A minibinder against all-trans-nonaprenyl-diphosphate synthase

The surface covered by this binder lay near the C-terminus of an Actinomycetaceae enzyme, the geranyl-diphosphate-specific all-trans-nonaprenyl-diphosphate synthase. It consisted mostly of one exposed helix, with charged side chains around a small nonpolar patch, together with the following loop and the start of the next helix. The binder was a helical minibinder of 79 residues. All structures and binding effects described here were computed, and only experiments could confirm them.

Target sequence: MTSLSEQLQALAPRIEERAHTVLQDLADTIAPAAQISSLLQVAHSSLEEGKRFRAFLAFVGGSIANHSPLQTLNLDDLGAALELYQASALVHDDIIDHAPTRRGRPSAHAAFTAHHRCALSRGDSEDFGVSSAILAGDFLFSAAELAMIRQCEAIPHYRDGVMELYAQMHAEVAIGQFLDIAAEQRPLDVNDPQAINAQTALTIVSHKAANYSVVIPATLGALALGASRSDTDSLRMILSPWGHAFQLRDDDLGIFGDPRVTGKSAGDDLREGKRTYLLALTWQEANASERAKLAHGLGNPELDEEELEELRAIVKRRGRRRHEEVISTFEAEGFLALESSNFNADQRELLSEVATMLIKRSK

Starting binder sequence: DDDDEFRRYLSEAMKAIRELRAFNRSGDEAMKILDKFAQVLERLADDSDNADDDDAKRFDALLRALKKFMEKIKESNDD

Structure prediction before any mutation:
Amino acid sequence: MTSLSEQLQALAPRIEERAHTVLQDLADTIAPAAQISSLLQVAHSSLEEGKRFRAFLAFVGGSIANHSPLQTLNLDDLGAALELYQASALVHDDIIDHAPTRRGRPSAHAAFTAHHRCALSRGDSEDFGVSSAILAGDFLFSAAELAMIRQCEAIPHYRDGVMELYAQMHAEVAIGQFLDIAAEQRPLDVNDPQAINAQTALTIVSHKAANYSVVIPATLGALALGASRSDTDSLRMILSPWGHAFQLRDDDLGIFGDPRVTGKSAGDDLREGKRTYLLALTWQEANASERAKLAHGLGNPELDEEELEELRAIVKRRGRRRHEEVISTFEAEGFLALESSNFNADQRELLSEVATMLIKRSK
Amino acid sequence: DDDDEFRRYLSEAMKAIRELRAFNRSGDEAMKILDKFAQVLERLADDSDNADDDDAKRFDALLRALKKFMEKIKESNDD
Repeated sequence: MTSLSEQLQALAPRIEERAHTVLQDLADTIAPAAQISSLLQVAHSSLEEGKRFRAFLAFVGGSIANHSPLQTLNLDDLGAALELYQASALVHDDIIDHAPTRRGRPSAHAAFTAHHRCALSRGDSEDFGVSSAILAGDFLFSAAELAMIRQCEAIPHYRDGVMELYAQMHAEVAIGQFLDIAAEQRPLDVNDPQAINAQTALTIVSHKAANYSVVIPATLGALALGASRSDTDSLRMILSPWGHAFQLRDDDLGIFGDPRVTGKSAGDDLREGKRTYLLALTWQEANASERAKLAHGLGNPELDEEELEELRAIVKRRGRRRHEEVISTFEAEGFLALESSNFNADQRELLSEVATMLIKRSK
Repeated sequence: DDDDEFRRYLSEAMKAIRELRAFNRSGDEAMKILDKFAQVLERLADDSDNADDDDAKRFDALLRALKKFMEKIKESNDD
């Protein structure tokens, strides 16, 4: 039996090629390649090196609905839509976060800035970079819409349900992102244990990332292949908790993770000032002296290693244990839902392997 | 019947897990509810006429996962 990870690796090139094809097809209907060569280069580059996990989860959901092997499913356009949307979201996220790199290469806006400078163009290169990357993200989003239209042409009986959830997914992520940046604007009153509010942080995790990362892709694939309301309700009860656990582990890795695994320095989330669920738990339990140190350090890009280690010690002492407990409650909730579902033994085994894969990917 | 009993205690267990997630709350009552569900699962698994019965295997699997989770919570509280 081929492992789920091996099945992902077999599907990933197929999905990636479909995403590039849809993107190129869209561009070819609009303008000669020579006129938009830098836009095409950045947009195609933004699709490179993705792990294709969300697209793969759509195939898992489809397999649940259809009782067929993942690789036989006609979901390539849905997979491409999810990957094109992911690329669009990451281009825009990097602008919001002022990130100069992604996956070891320039971010989209940094790449456009460099193009402008190398061409000795008129005007401010960074303004051009930001403006062009906003449009590149919009272009990728439009290509994602074309991919979804193509998928729906193959599934006319299920089109309305798939399109509704797809639109809701986009709105939910955008709102989650807005709530995230708005939360960072609130004052850090060291005498208020709720200044970084844990329920607010958990709500942001749900909308910004957790639902989009696991349960929604799987549900889209299931709906595309005719899943019943009962099946999609069961998938939600199982995969939503596991998606939350997955995203909360990402917060732990952002502070304590091995740079060789995460691809960034441990403590980068502290310098960025991210008000994660882990930081909310930490703030709530910290004393006033510890909160003063957190308030001074969060969002300070000039933190040295000694200061970072002091903040990590506060997080470990005050929040990390409770954070792990909460992650465990989400994991347990998903397993209880799995074993109480009406899915058959093969379906339950497939979903259990997804849980194993999520745990492996979050380490 | 066994299915009605399972679903009733499952519902209580799910609520207890969500209460363990809630802030500024004692976990003692939630852990008692989970321990009772574990006892029900153990009895339901033992009541199966056939060890290879799909229901018995599911109850055993769920019992093991639940006990592992409860132990993890107890270890966290002891620190």

At the start, the binder engaged the target through its first and third helices. Binder L10, M14, I17, L62 and F69 lay over the patch around target A332 and L336. At one end, binder F6, D54 and R58 met the region from target E339 to R348; at the other, binder I73 and S76 reached target E325.

The first candidate, A22E, scored about level with the starting design, which remained the running best. In the binder's first helix, A22 only grazed target R322, and glutamate did no more despite its complementary charge. A salt bridge appeared between binder D79 and target R321, without evident benefit.

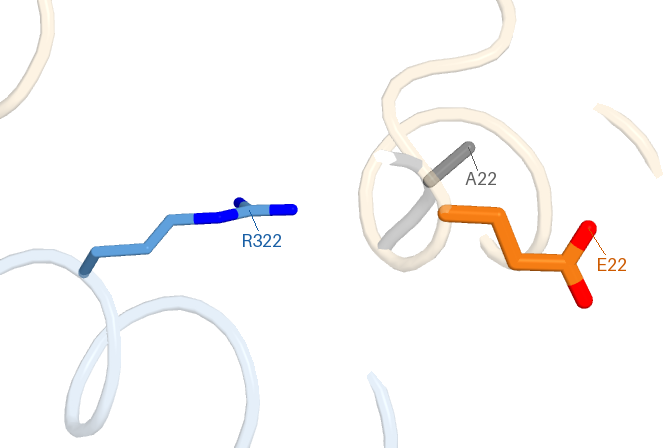
A22E is shown beside target R322, with the old side chain in gray, the new one in orange and the target in blue. Dashes in these pictures mark polar contacts in a single prediction; the discussion ignores those that don't recur across predictions.

With F69H, predicted binding was weaker. The phenylalanine, on the binder's third helix, had rested against target S328, T329 and A332. Histidine lay against E331, A332 and F335 instead, and binder S76 lost its hydrogen bond to target E325. The smaller, more polar ring was probably a poorer cover for this stretch of short side chains.

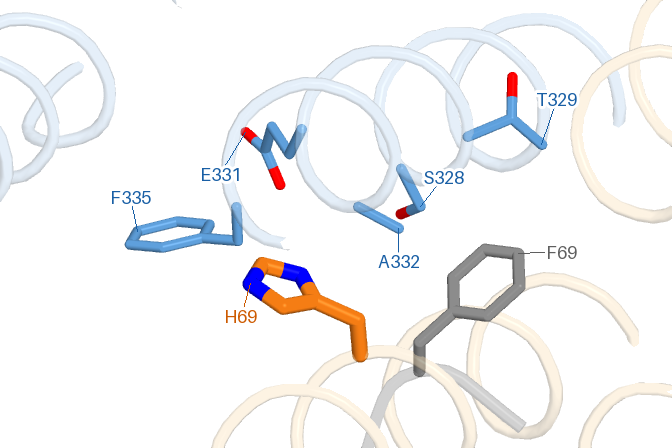
F69H is shown with target S328, T329, E331, A332 and F335.

R58Y scored below the running best. From the third helix, the arginine had hydrogen-bonded to the backbone of target E339 and S341 while lying against target R348, despite their like charges. Tyrosine kept the E339 bond and packed against E339 and R348, but lost the bond to S341. A single hydroxyl apparently could not replace a guanidinium group able to reach several backbone acceptors.

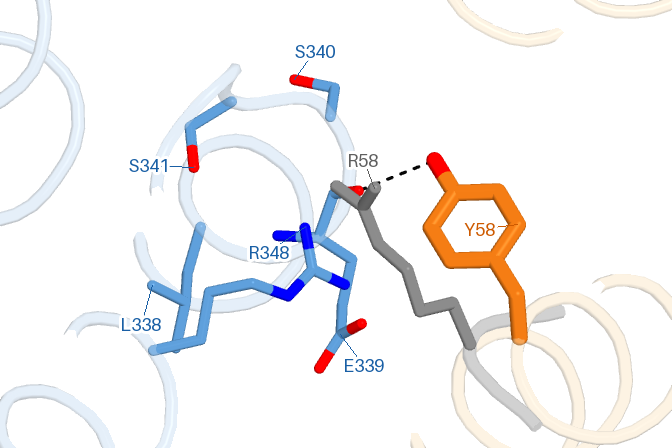
R58Y is shown among target L338, E339, S340, S341 and R348.

R18I made the design far less likely to bind, by the model. R18, in the binder's first helix, had formed a salt bridge with target E333, which isoleucine cannot make. Losing that charge pair was a plausible cause, although the variant could not be placed reliably enough to read its contacts.

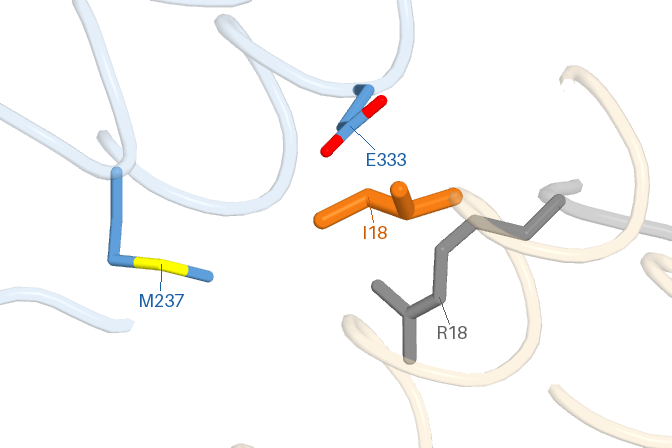
R18I is shown with target M237 and E333.

Predicted affinity decreased sharply with F6N. The phenylalanine, early in the first helix, had leaned on target S340, and with asparagine there was no dependable binding arrangement. The large ring may have secured this end of the interface, supported the binder's own fold, or both.

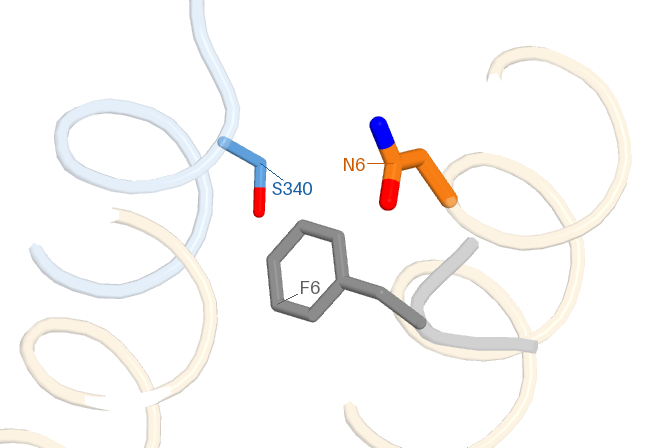
F6N is shown next to target S340.

S76P left predicted binding essentially unchanged. Near the end of the third helix, the serine had touched target R321 and E325, with a backbone hydrogen bond to the former and another hydrogen bond to the latter. Proline kept only a glancing contact with R321, suggesting that those bonds contributed little overall.

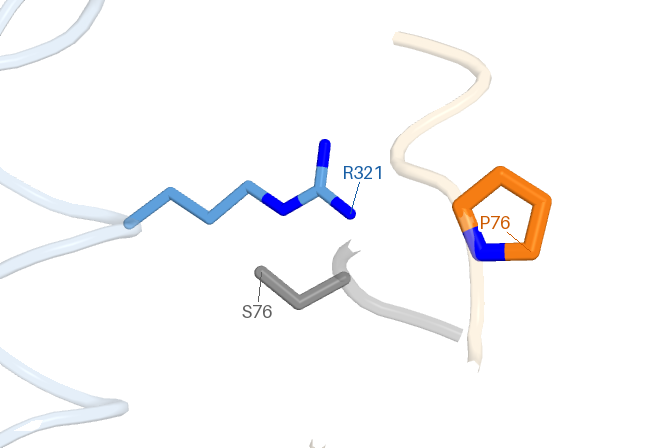
S76P is shown near target R321, with the old binder laid onto the new pose.

A22Q also scored about the same as the running best. Like alanine and glutamate, glutamine merely brushed target R322, while binder D79 came to rest on target R321. Position 22 seemed too peripheral for these substitutions to matter.

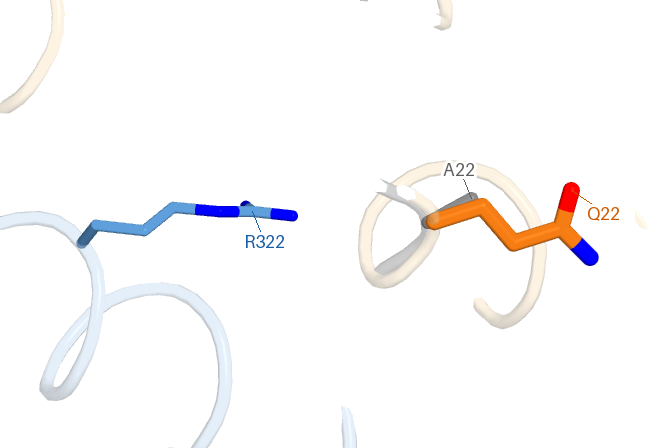
A22Q is shown beside target R322.

The F6Q candidate scored far below the running best. In place of the ring's contact with target S340, there was again no trustworthy pose. Glutamine's extra length over asparagine brought no rescue, so the position probably needed nonpolar or aromatic bulk.

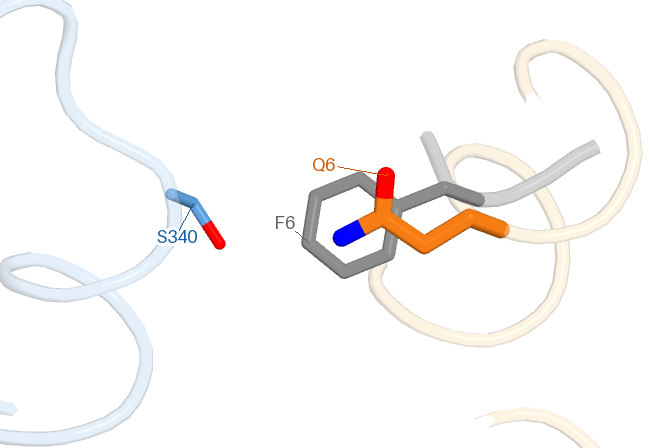
F6Q is shown next to target S340.

With R58Q, predicted binding was much weaker. Glutamine held no stable contact with the target, giving up both backbone hydrogen bonds and the packing against R348. The binder shifted, gaining contacts that included a hydrogen bond from its R7 to the backbone of target S340, while its I17 and L62 came off target L336. Tyrosine had retained some of arginine's contacts and suffered less, consistent with position 58 acting as an anchor.

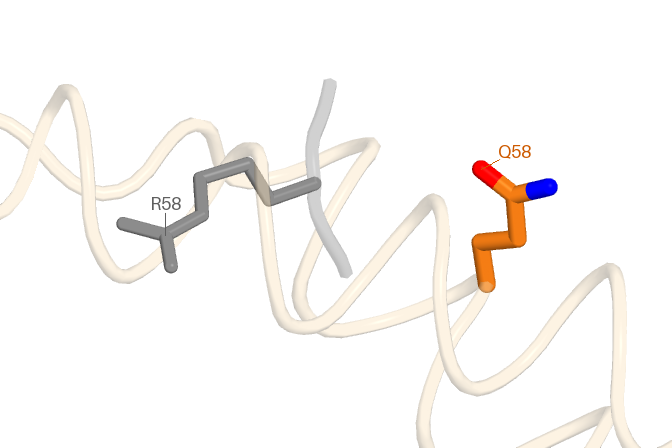
R58Q is shown with the old binder laid onto the new pose and no target residue near enough to draw.

S76L increased predicted affinity greatly and became the running best. Leucine exchanged the serine's hydrogen bonds for packing against target R321, E324 and E325, and binder L20 gained a contact with target T329. Arginine and glutamate have nonpolar stems beneath their charged tips, and leucine probably covered these better than serine or proline could.

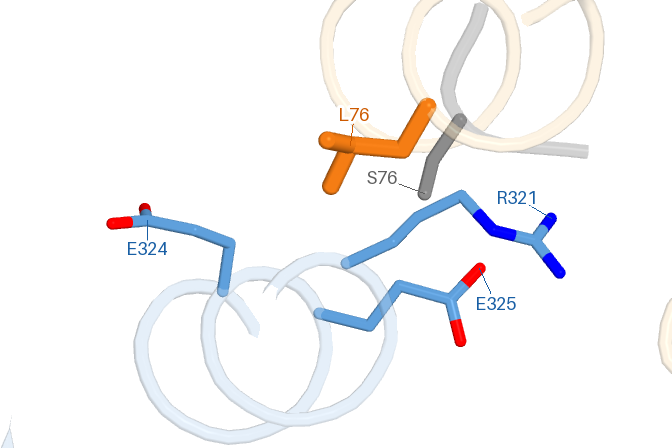
S76L is shown with target R321, E324 and E325.

Added to S76L, S26T made the design more likely to bind, by the model, and was carried forward too. The serine, in the loop after the first helix, had no persistent target contact, and threonine only skimmed target R322 and E325. The whole binder moved, however. Its G27 gained a backbone hydrogen bond to target E325, its A30 packed against that same residue, and its R25 approached the like-charged target R321. Binder L10 and M14 left target L336, and M14 also left E333. The gain seemed to come from this reseating more than from threonine's own contacts.

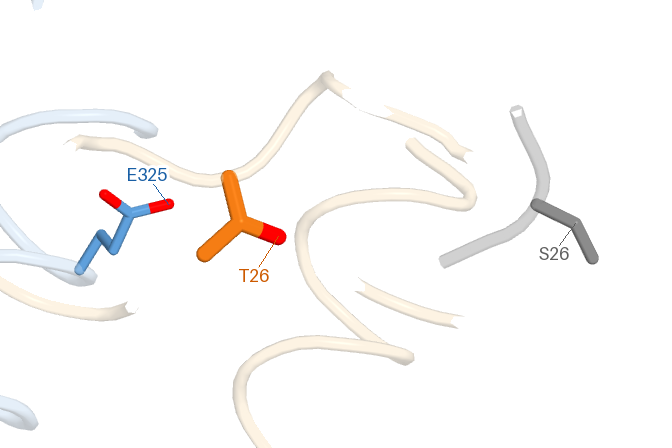
S26T is shown near target E325, with the old binder laid onto the new pose.

R21I scored far below the running best, now S26T+S76L. In the starting design, this first-helix arginine had bonded to target T329 and E333, but in the shifted pose neither it nor isoleucine held a lasting target contact. Binder L76 gained a backbone hydrogen bond to target R321. The contacts did not explain the large loss.

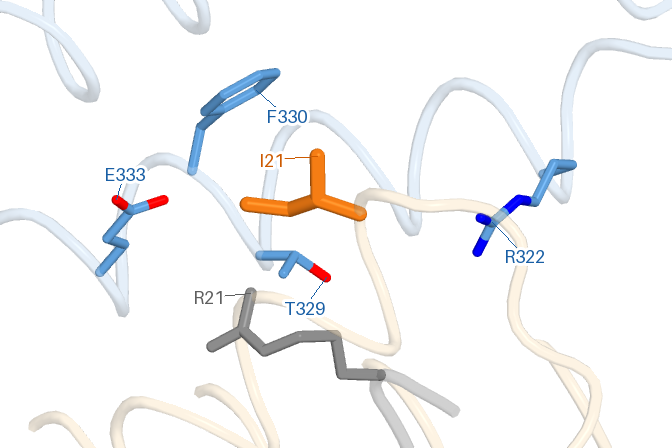
R21I is shown with target R322, T329, F330 and E333, with the old binder laid onto the new pose.

Predicted affinity held about steady with A61G, and the substitution was not kept. The third-helix alanine had packed against target E339, which glycine scarcely reached. That methyl group apparently added little.

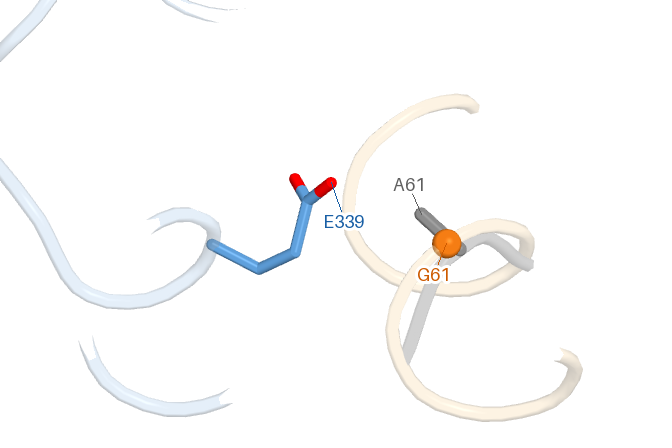
A61G is shown beside target E339.

L20H weakened predicted binding. This first-helix leucine had no consistent target contact in the running best, whereas histidine made a backbone hydrogen bond to target R322 and both packed against and hydrogen-bonded to E325. The binder moved again, returning its L10 and M14 to target L336 while its G27 and A30 lost E325. Histidine may have competed for that glutamate and undone the seating that came with S26T.

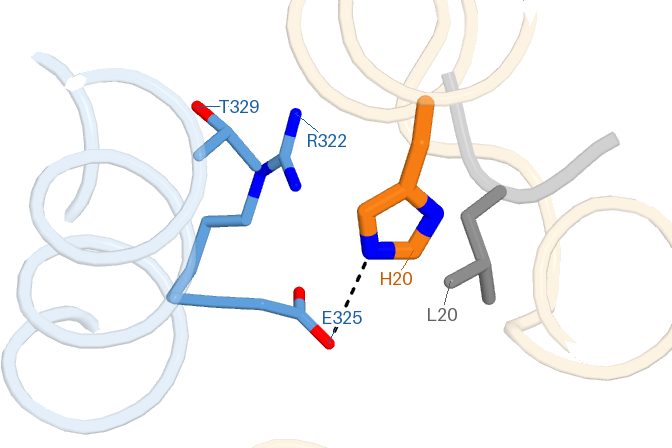
L20H is shown with target R322, E325 and T329, with the old binder laid onto the new pose.

The best design overall was S26T+S76L, which scored far above the start and had a confidently predicted interface.

Final binder sequence: DDDDEFRRYLSEAMKAIRELRAFNRTGDEAMKILDKFAQVLERLADDSDNADDDDAKRFDALLRALKKFMEKIKELNDD

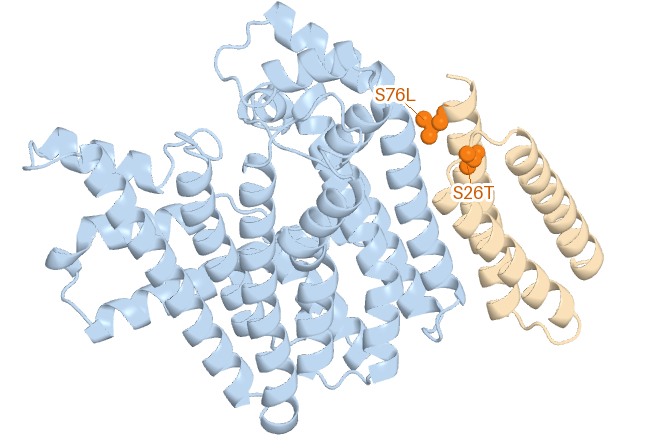
The final complex is shown with the target in pale blue, the binder in pale orange and the side chains changed by S26T+S76L as orange spheres.

In the end, the predictions favored a binder that met this target with its second and third helices. Binder I33, K36, F37, V40, L62, A65 and F69 supplied largely nonpolar cover around target A332, F335 and L336, although only position 69 was tested, where phenylalanine outscored histidine. At one end, the model preferred arginine at binder position 58, bonded to the backbone of target E339, S341 and F343, beside the salt bridge from binder D54 to target R348. At the other, it preferred leucine at 76 against the target's long charged side chains, and threonine at 26, with binder G27 and A30 seated on target E325.

The predictions disfavored polar amides at binder position 6 and isoleucine at 18, both tested only on the starting design, as well as isoleucine at 21, histidine at 20, and tyrosine or glutamine at 58. Positions 22 and 61 tolerated what was tried, but R21 showed that a residue without lasting target contacts could still matter greatly to predicted binding.